Researcher: The target is UPF0235 protein EOP61_35650 from Sphingomonadales: MTAWSIVPDGITLAVRASPKAGRDWLTVKLTAAPSDGAANHALVRLLARSLGVAKRDVTLASGATSRLKRLHISGDPATLAAALTRITEGKA

The starting nanobody, numbered sequentially rather than by an antibody scheme, is: QVQLQESGGGLVQPGGSLRLSCAASGSLLRYELMGWYRQAPGKQRELVAAITLYGKTLYADSVKGRFTISRDNAKNTVYLQMNSLKPEDTAVYYCTAILRYDTRRYWGQGTQVTVSS

Modelled complex:
Amino acid sequence: MTAWSIVPDGITLAVRASPKAGRDWLTVKLTAAPSDGAANHALVRLLARSLGVAKRDVTLASGATSRLKRLHISGDPATLAAALTRITEGKA
Amino acid sequence: QVQLQESGGGLVQPGGSLRLSCAASGSLLRYELMGWYRQAPGKQRELVAAITLYGKTLYADSVKGRFTISRDNAKNTVYLQMNSLKPEDTAVYYCTAILRYDTRRYWGQGTQVTVSS
Repeated sequence: MTAWSIVPDGITLAVRASPKAGRDWLTVKLTAAPSDGAANHALVRLLARSLGVAKRDVTLASGATSRLKRLHISGDPATLAAALTRITEGKA
Repeated sequence: QVQLQESGGGLVQPGGSLRLSCAASGSLLRYELMGWYRQAPGKQRELVAAITLYGKTLYADSVKGRFTISRDNAKNTVYLQMNSLKPEDTAVYYCTAILRYDTRRYWGQGTQVTVSS
């Protein structure tokens, strides 16, 4: 199981909001988020900007109060996968 | 200019196997992602499988465990091994590629796969 997978209308992401990275989720570090709601909004904004999609295309599917979150990102799966590869593996 | 040439399609019985090939003009290291979409008559085109520059593979749920995407950088070719084929897999299969430093996306001309008894 990878940190992300294909669904008919986009991709899903497994995200961990703390520094412990695993192969089954993407670790995201947030700079300011004193509450669970603020952390969730910051995560949505960060991913939308990083993947080049609208904020409304990024939806928290589960884990609103958990460090382990799943998000759904609407769009063409190959385009989204390429964008995700650039931000996770690019520049290396 | 990117060119993608598919081959390996054909007619096969249910339960059979086919291997599709997509030969790219130039090095596969140019692409952030290569993959396969398919389109059956009257349906929208759907992603079947993709492979990233770093070797990460992605599959539609409908083909997991039956299809395997791979690449051969020496031959500049991406493969789709299709096992345990079902009539529902009947479609035109298109190779696609997305450049590493460019949002441009390229498509092959498509190869027909027909699964029929």

How does it sit?

Modeller: All structures and binding outcomes here are computed, not measured. The nanobody covers the target's A78–R86 helix with E32 and L33 from CDR1 and I98 from CDR3. Framework L47 and CDR2 L58 meet the target's W4–I6 strand. Framework Y37 hydrogen-bonds to target D76, and binder E32 and R105 form salt bridges with target R86 and D76, respectively.

Researcher: The first trial makes L58N in CDR2 and T103M in CDR3. What happens?

Modeller: The pair is predicted to be strongly deleterious. L58 lies against target W4 and I6, while T103 has no stable partner. The variant cannot be placed reliably, so contacts offer no explanation.

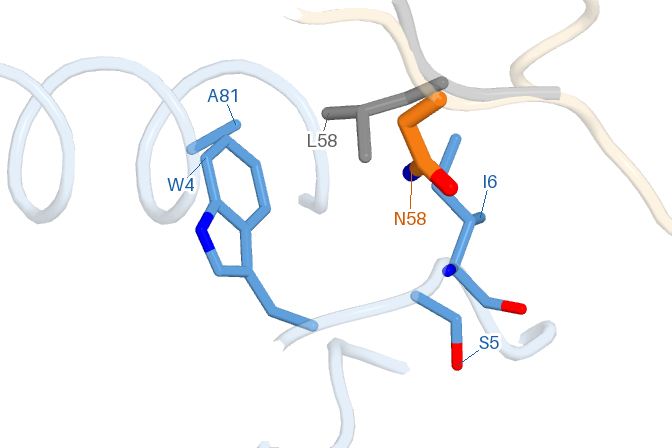
L58N laid onto the earlier pose near target W4 and I6, with the old side chain gray, the new orange and target residues blue. Here and below, any dashes link polar atoms that lie close in one sampled model; the description keeps to bonds found in a majority of the models.

Researcher: And L58N with R105Q in CDR3?

Modeller: That is computed to be favorable and becomes the template, the design later trials build on and are compared with. N58 keeps leucine's contacts and adds hydrogen bonds to target T2 and the W4 backbone, plausibly because an amide suits a strand's exposed edge. Q105 trades the D76 salt bridge for a hydrogen bond and still bonds to target T79. Binder K56 also gains a salt bridge with target E89.

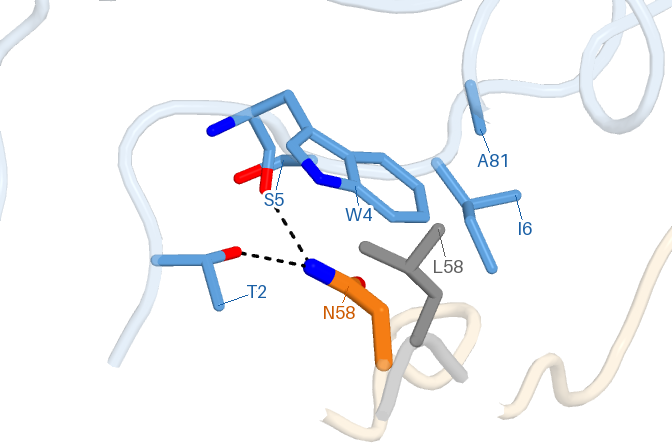
L58N beside target T2, W4 and I6.

Researcher: What about K56M in CDR2, with Y101D and T103M in CDR3?

Modeller: This is expected to be a stronger binder, and all three substitutions carry forward. M56 gives up the E89 salt bridge but stays against target T2, and position 101 has no stable partner either way. M103 rests on target A82 and R86, where threonine only grazed R86. That packing may outweigh the loss of backbone hydrogen bonds from binder L99 and D102 to R86. N58 and M103 now coexist, so the first trial's result seems to depend on context.

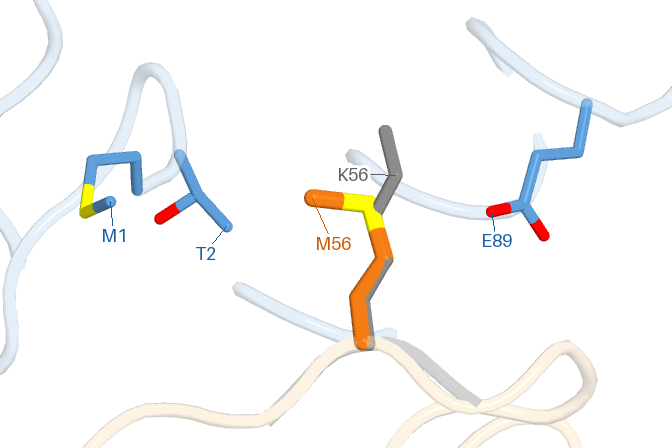
K56M near target T2 and E89.

Researcher: Next, M56Q and N58Y, with T96Y in CDR3?

Modeller: These are computed to be very unfavorable, and no dependable pose emerges. Tyrosine may not reproduce N58's bonds to the target strand, or may crowd target A78, which T96 only brushes.

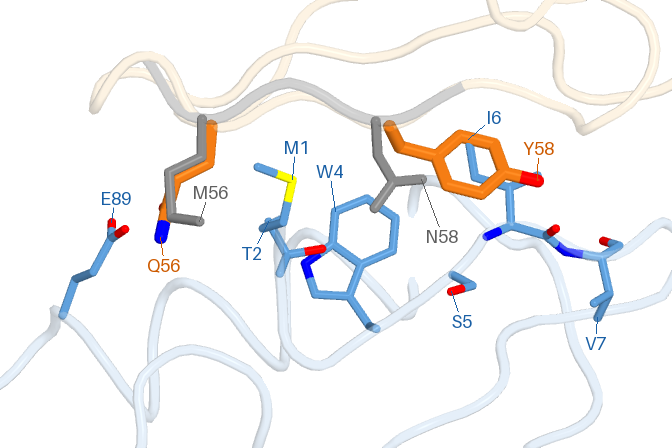
N58Y and M56Q laid onto the earlier pose near target T2, W4 and I6.

Researcher: How do E32L, Y59G and I98L fare, one in each CDR?

Modeller: They are predicted to be neutral, so the template stays. Of the target residues E32 touches, A82, T85 and R86, L32 keeps only R86. L98 adds target T79 to A78 and A82, while position 59 skims target I6 either way. Gains and losses may cancel.

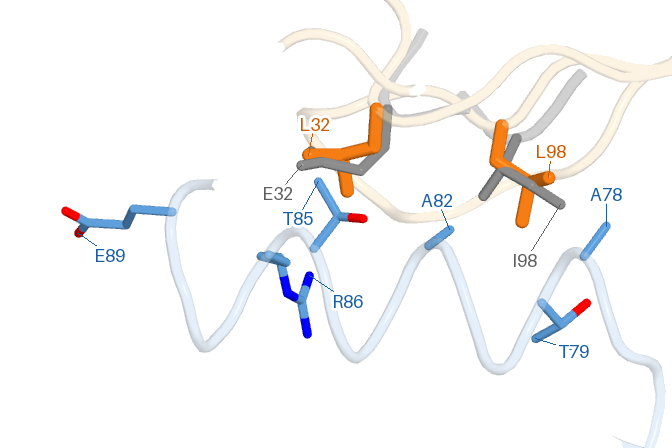
E32L and I98L along target A78, T79, A82 and R86.

Researcher: And Y54L and N58S in CDR2, with Q105N?

Modeller: Expect a weaker binder. L54 keeps tyrosine's contact with target E89, but S58 loses both hydrogen bonds to the target strand and N105 loses the one to target D76. The shorter side chains probably fall short of their partners.

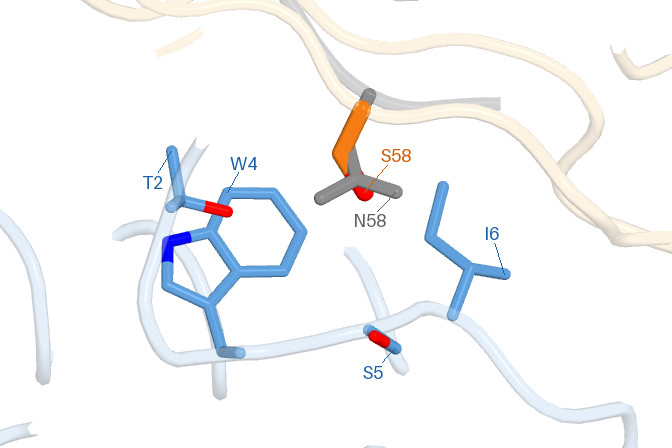
N58S beside target T2, W4 and I6.

Researcher: What if N58S comes with T52D, also in CDR2?

Modeller: That is predicted to be highly deleterious, with no trustworthy pose. T52 touches target T85, and an aspartate there might be repelled by nearby target E89, compounding the loss of N58's amide.

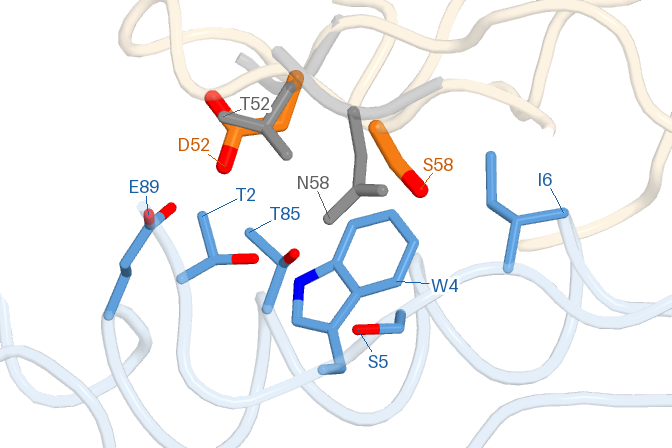
N58S and T52D laid onto the earlier pose near target W4, T85 and E89.

Researcher: What do L33F, Y59M and I98M do?

Modeller: Together they are computed to be strongly unfavorable. L33 covers target A78, A81 and A82, and I98 shares A78 and A82. Reshaping both may spoil the fit on this small hydrophobic patch, though the pose is too uncertain to tell.

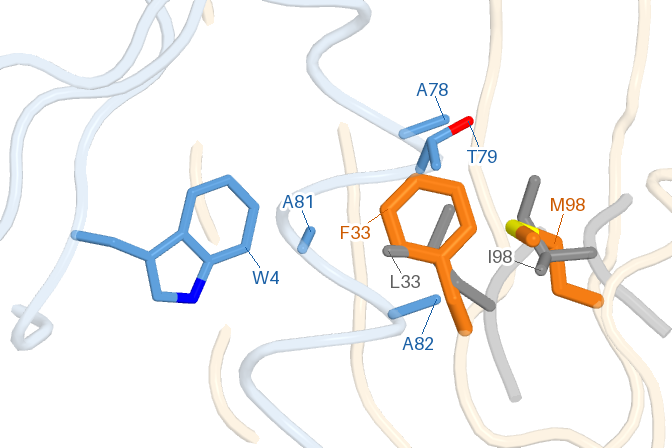
L33F and I98M near target A78, A81 and A82.

Researcher: And L33A, Y59F and I98W?

Modeller: A much weaker binder is expected, with no settled pose. Alanine may leave a gap over the target's helix alanines, while tryptophan may be too bulky beside them.

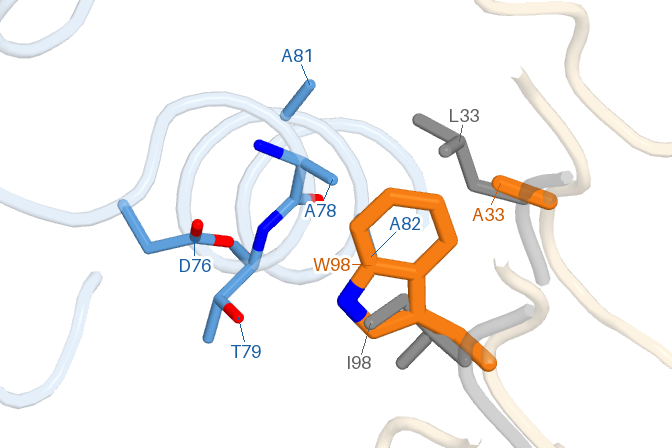
I98W and L33A laid onto the earlier pose near target A78, A81 and A82.

Researcher: How about A50S in CDR2, with I98M and Q105K?

Modeller: The set is predicted to be deleterious, and the nanobody sits differently. M98 leaves target A78 and A82 for W4, L84, T85 and T88. K105 bonds to the target's T85 and K91 backbone instead of D76, and position 50 shifts from grazing target W4 to grazing A82. These new contacts apparently don't compensate for the old arrangement.

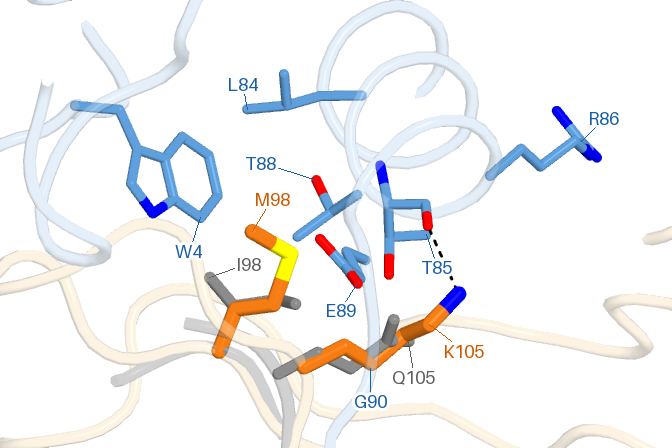
Q105K and I98M near target W4, L84 and T85, with the old binder laid onto the new pose.

Researcher: What of L29S, E32I and M34V, all in CDR1?

Modeller: They are computed to be favorable and join the template. I32 keeps target A82 and T85 but lets go of R86, and a branched hydrophobic side chain plausibly suits their methyl groups. Positions 29 and 34 make no lasting target contact, though they could shape the loop. Binder Y54, M56 and I98 gain target G90, A92 and T79, respectively, while Q105 loses its D76 bond. No one substitution can take the credit.

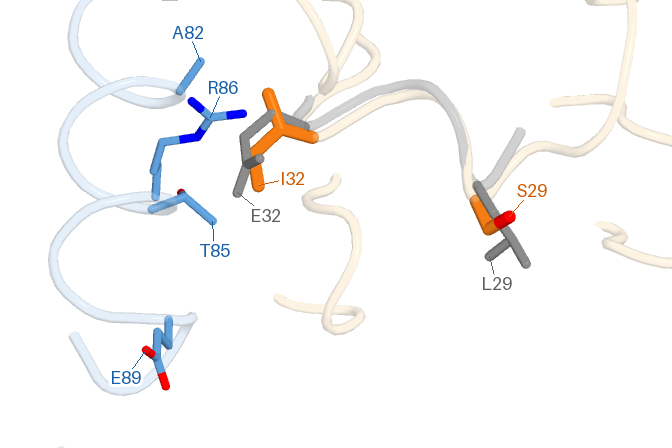
E32I and L29S, with target A82, T85 and R86.

Researcher: And L33F with Y54Q and Y59H?

Modeller: The prediction is a weaker binder. F33 still covers the target's three alanines, and H59 skims target I6 as tyrosine does. Q54 only brushes target T85 and E89 and loses G90, so the missing ring is a plausible cause.

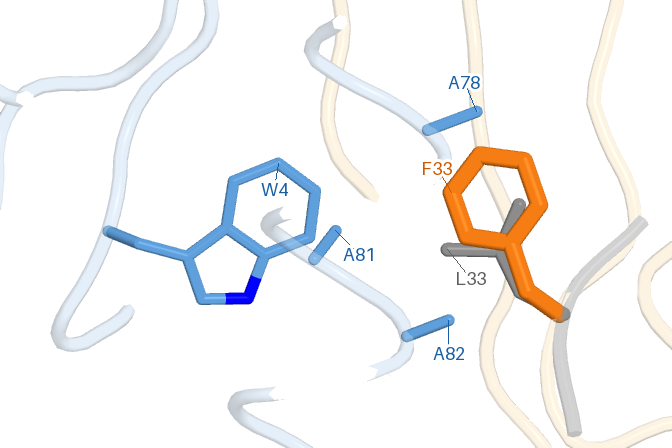
L33F over target A78, A81 and A82.

Researcher: What follows from L33N, Y54F and I98F?

Modeller: They are predicted to be severely deleterious, leaving no reliable pose. A polar amide probably suits the target's alanine patch poorly, but the two new phenylalanines could also contribute.

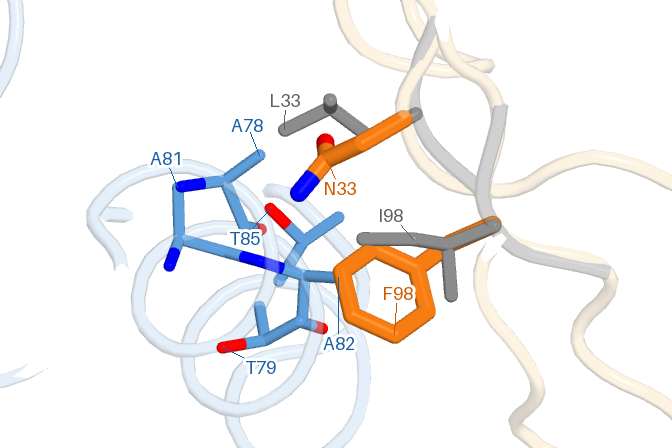
L33N and I98F laid onto the earlier pose near target A78, A81 and A82.

Researcher: And I32L, with R100S in CDR3?

Modeller: This pair is computed to be unfavorable. L32 keeps target A82 and T85 and adds R86, while S100 loses arginine's faint touch on R86. Further off, binder Y54 and M56 lose target G90 and A92, which may matter more than the local changes.

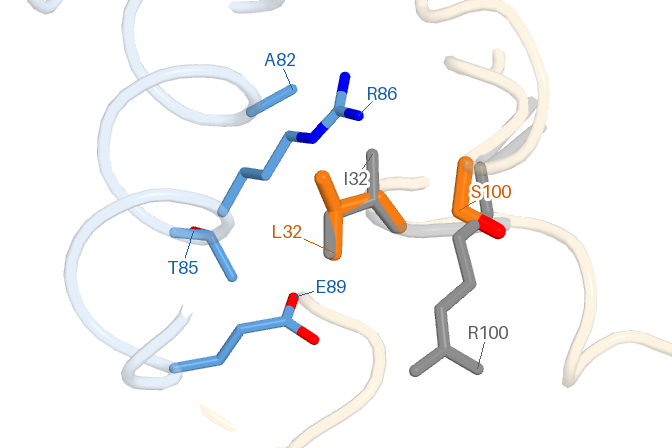
I32L and R100S near target A82, T85 and R86.

Researcher: What about I32K, with T57L and N58Q in CDR2?

Modeller: That variant is expected to be a far weaker binder and cannot be positioned with confidence. Lysine brings a positive charge near target R86, and glutamine may be too long for N58's bonds to the target strand. T57 only grazes target T2.

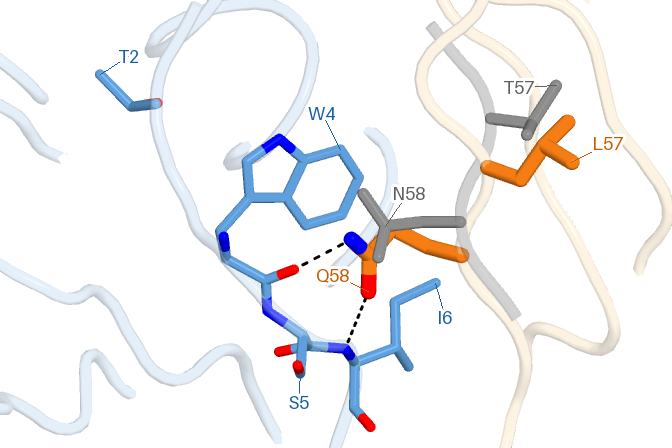
N58Q and T57L near target T2, W4 and I6.

Researcher: How do T52I, Y54F and Y59W fare within CDR2?

Modeller: They are computed to be markedly unfavorable. I52 adds target W4 to T85, and W59 still only skims target I6. F54 loses tyrosine's contacts with target T85, E89 and G90, and binder L33 loses target A81 and A82. Extra bulk at 52 or the missing hydroxyl at 54 may unseat these contacts.

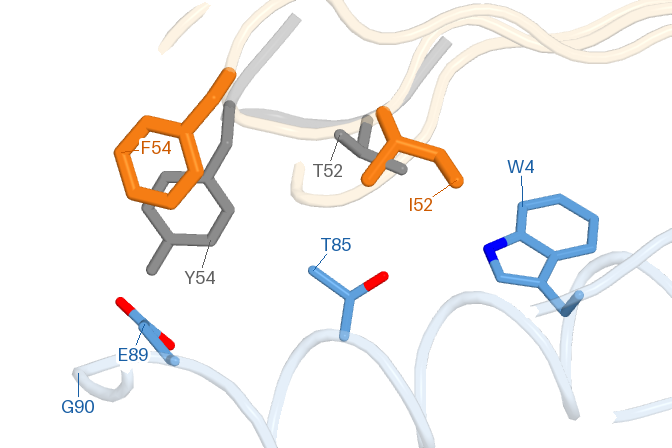
Y54F and T52I near target W4, T85 and E89.

Researcher: And N58W, Y59V and M103Q?

Modeller: These are predicted to be strongly deleterious. W58 bonds to the target's I6 backbone but abandons T2 and W4, and V59 loses a marginal touch on I6. Q103 leaves target A82 and only brushes R86. Binder L99 and D102 regain their backbone bonds to R86, apparently too little compensation.

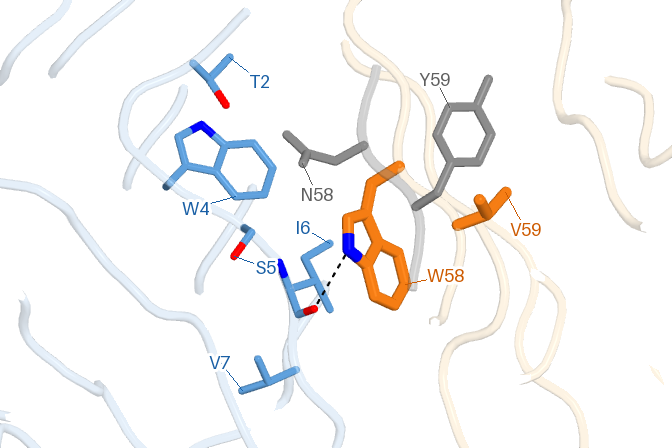
N58W and Y59V beside target T2, W4 and I6.

Researcher: Which design comes out best overall?

Modeller: The template carrying L29S, E32I, M34V, K56M, L58N, Y101D, T103M and R105Q. It is expected to be a much stronger binder than the start, with a confidently modelled interface: QVQLQESGGGLVQPGGSLRLSCAASGSLSRYILVGWYRQAPGKQRELVAAITLYGMTNYADSVKGRFTISRDNAKNTVYLQMNSLKPEDTAVYYCTAILRDDMRQYWGQGTQVTVSS

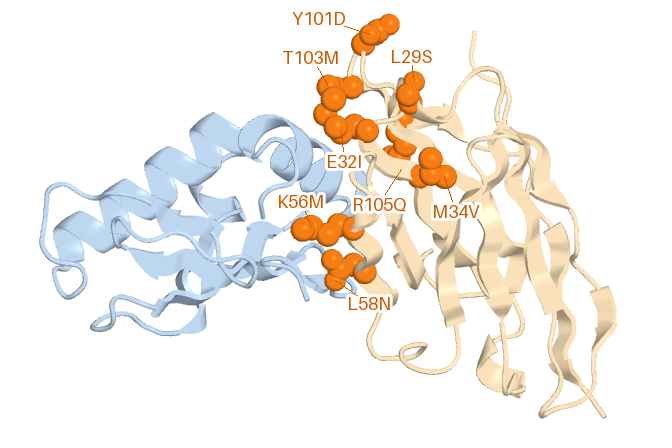
The final complex, with the target pale blue, the binder pale orange and side chains that differ from the start as orange spheres.

Researcher: So what does this target want?

Modeller: The predictions favor medium-sized hydrophobic side chains on its alanine-rich helix, supplied by binder I32, L33, I98 and M103. At the target's N-terminal strand they favor N58, whose amide bonds to T2 and the W4 backbone, with L47 and M56 alongside. Binder Y37 bonds to target D76, Q105 rests on T79, and T52 and Y54 cover the T85–G90 stretch. The best design needs no salt bridge.

The predictions argue against replacing N58 or Y54, putting small or polar residues at 33, aromatics at 98, or aspartate at 52. Because substitutions come in groups, these preferences are inferences about each position.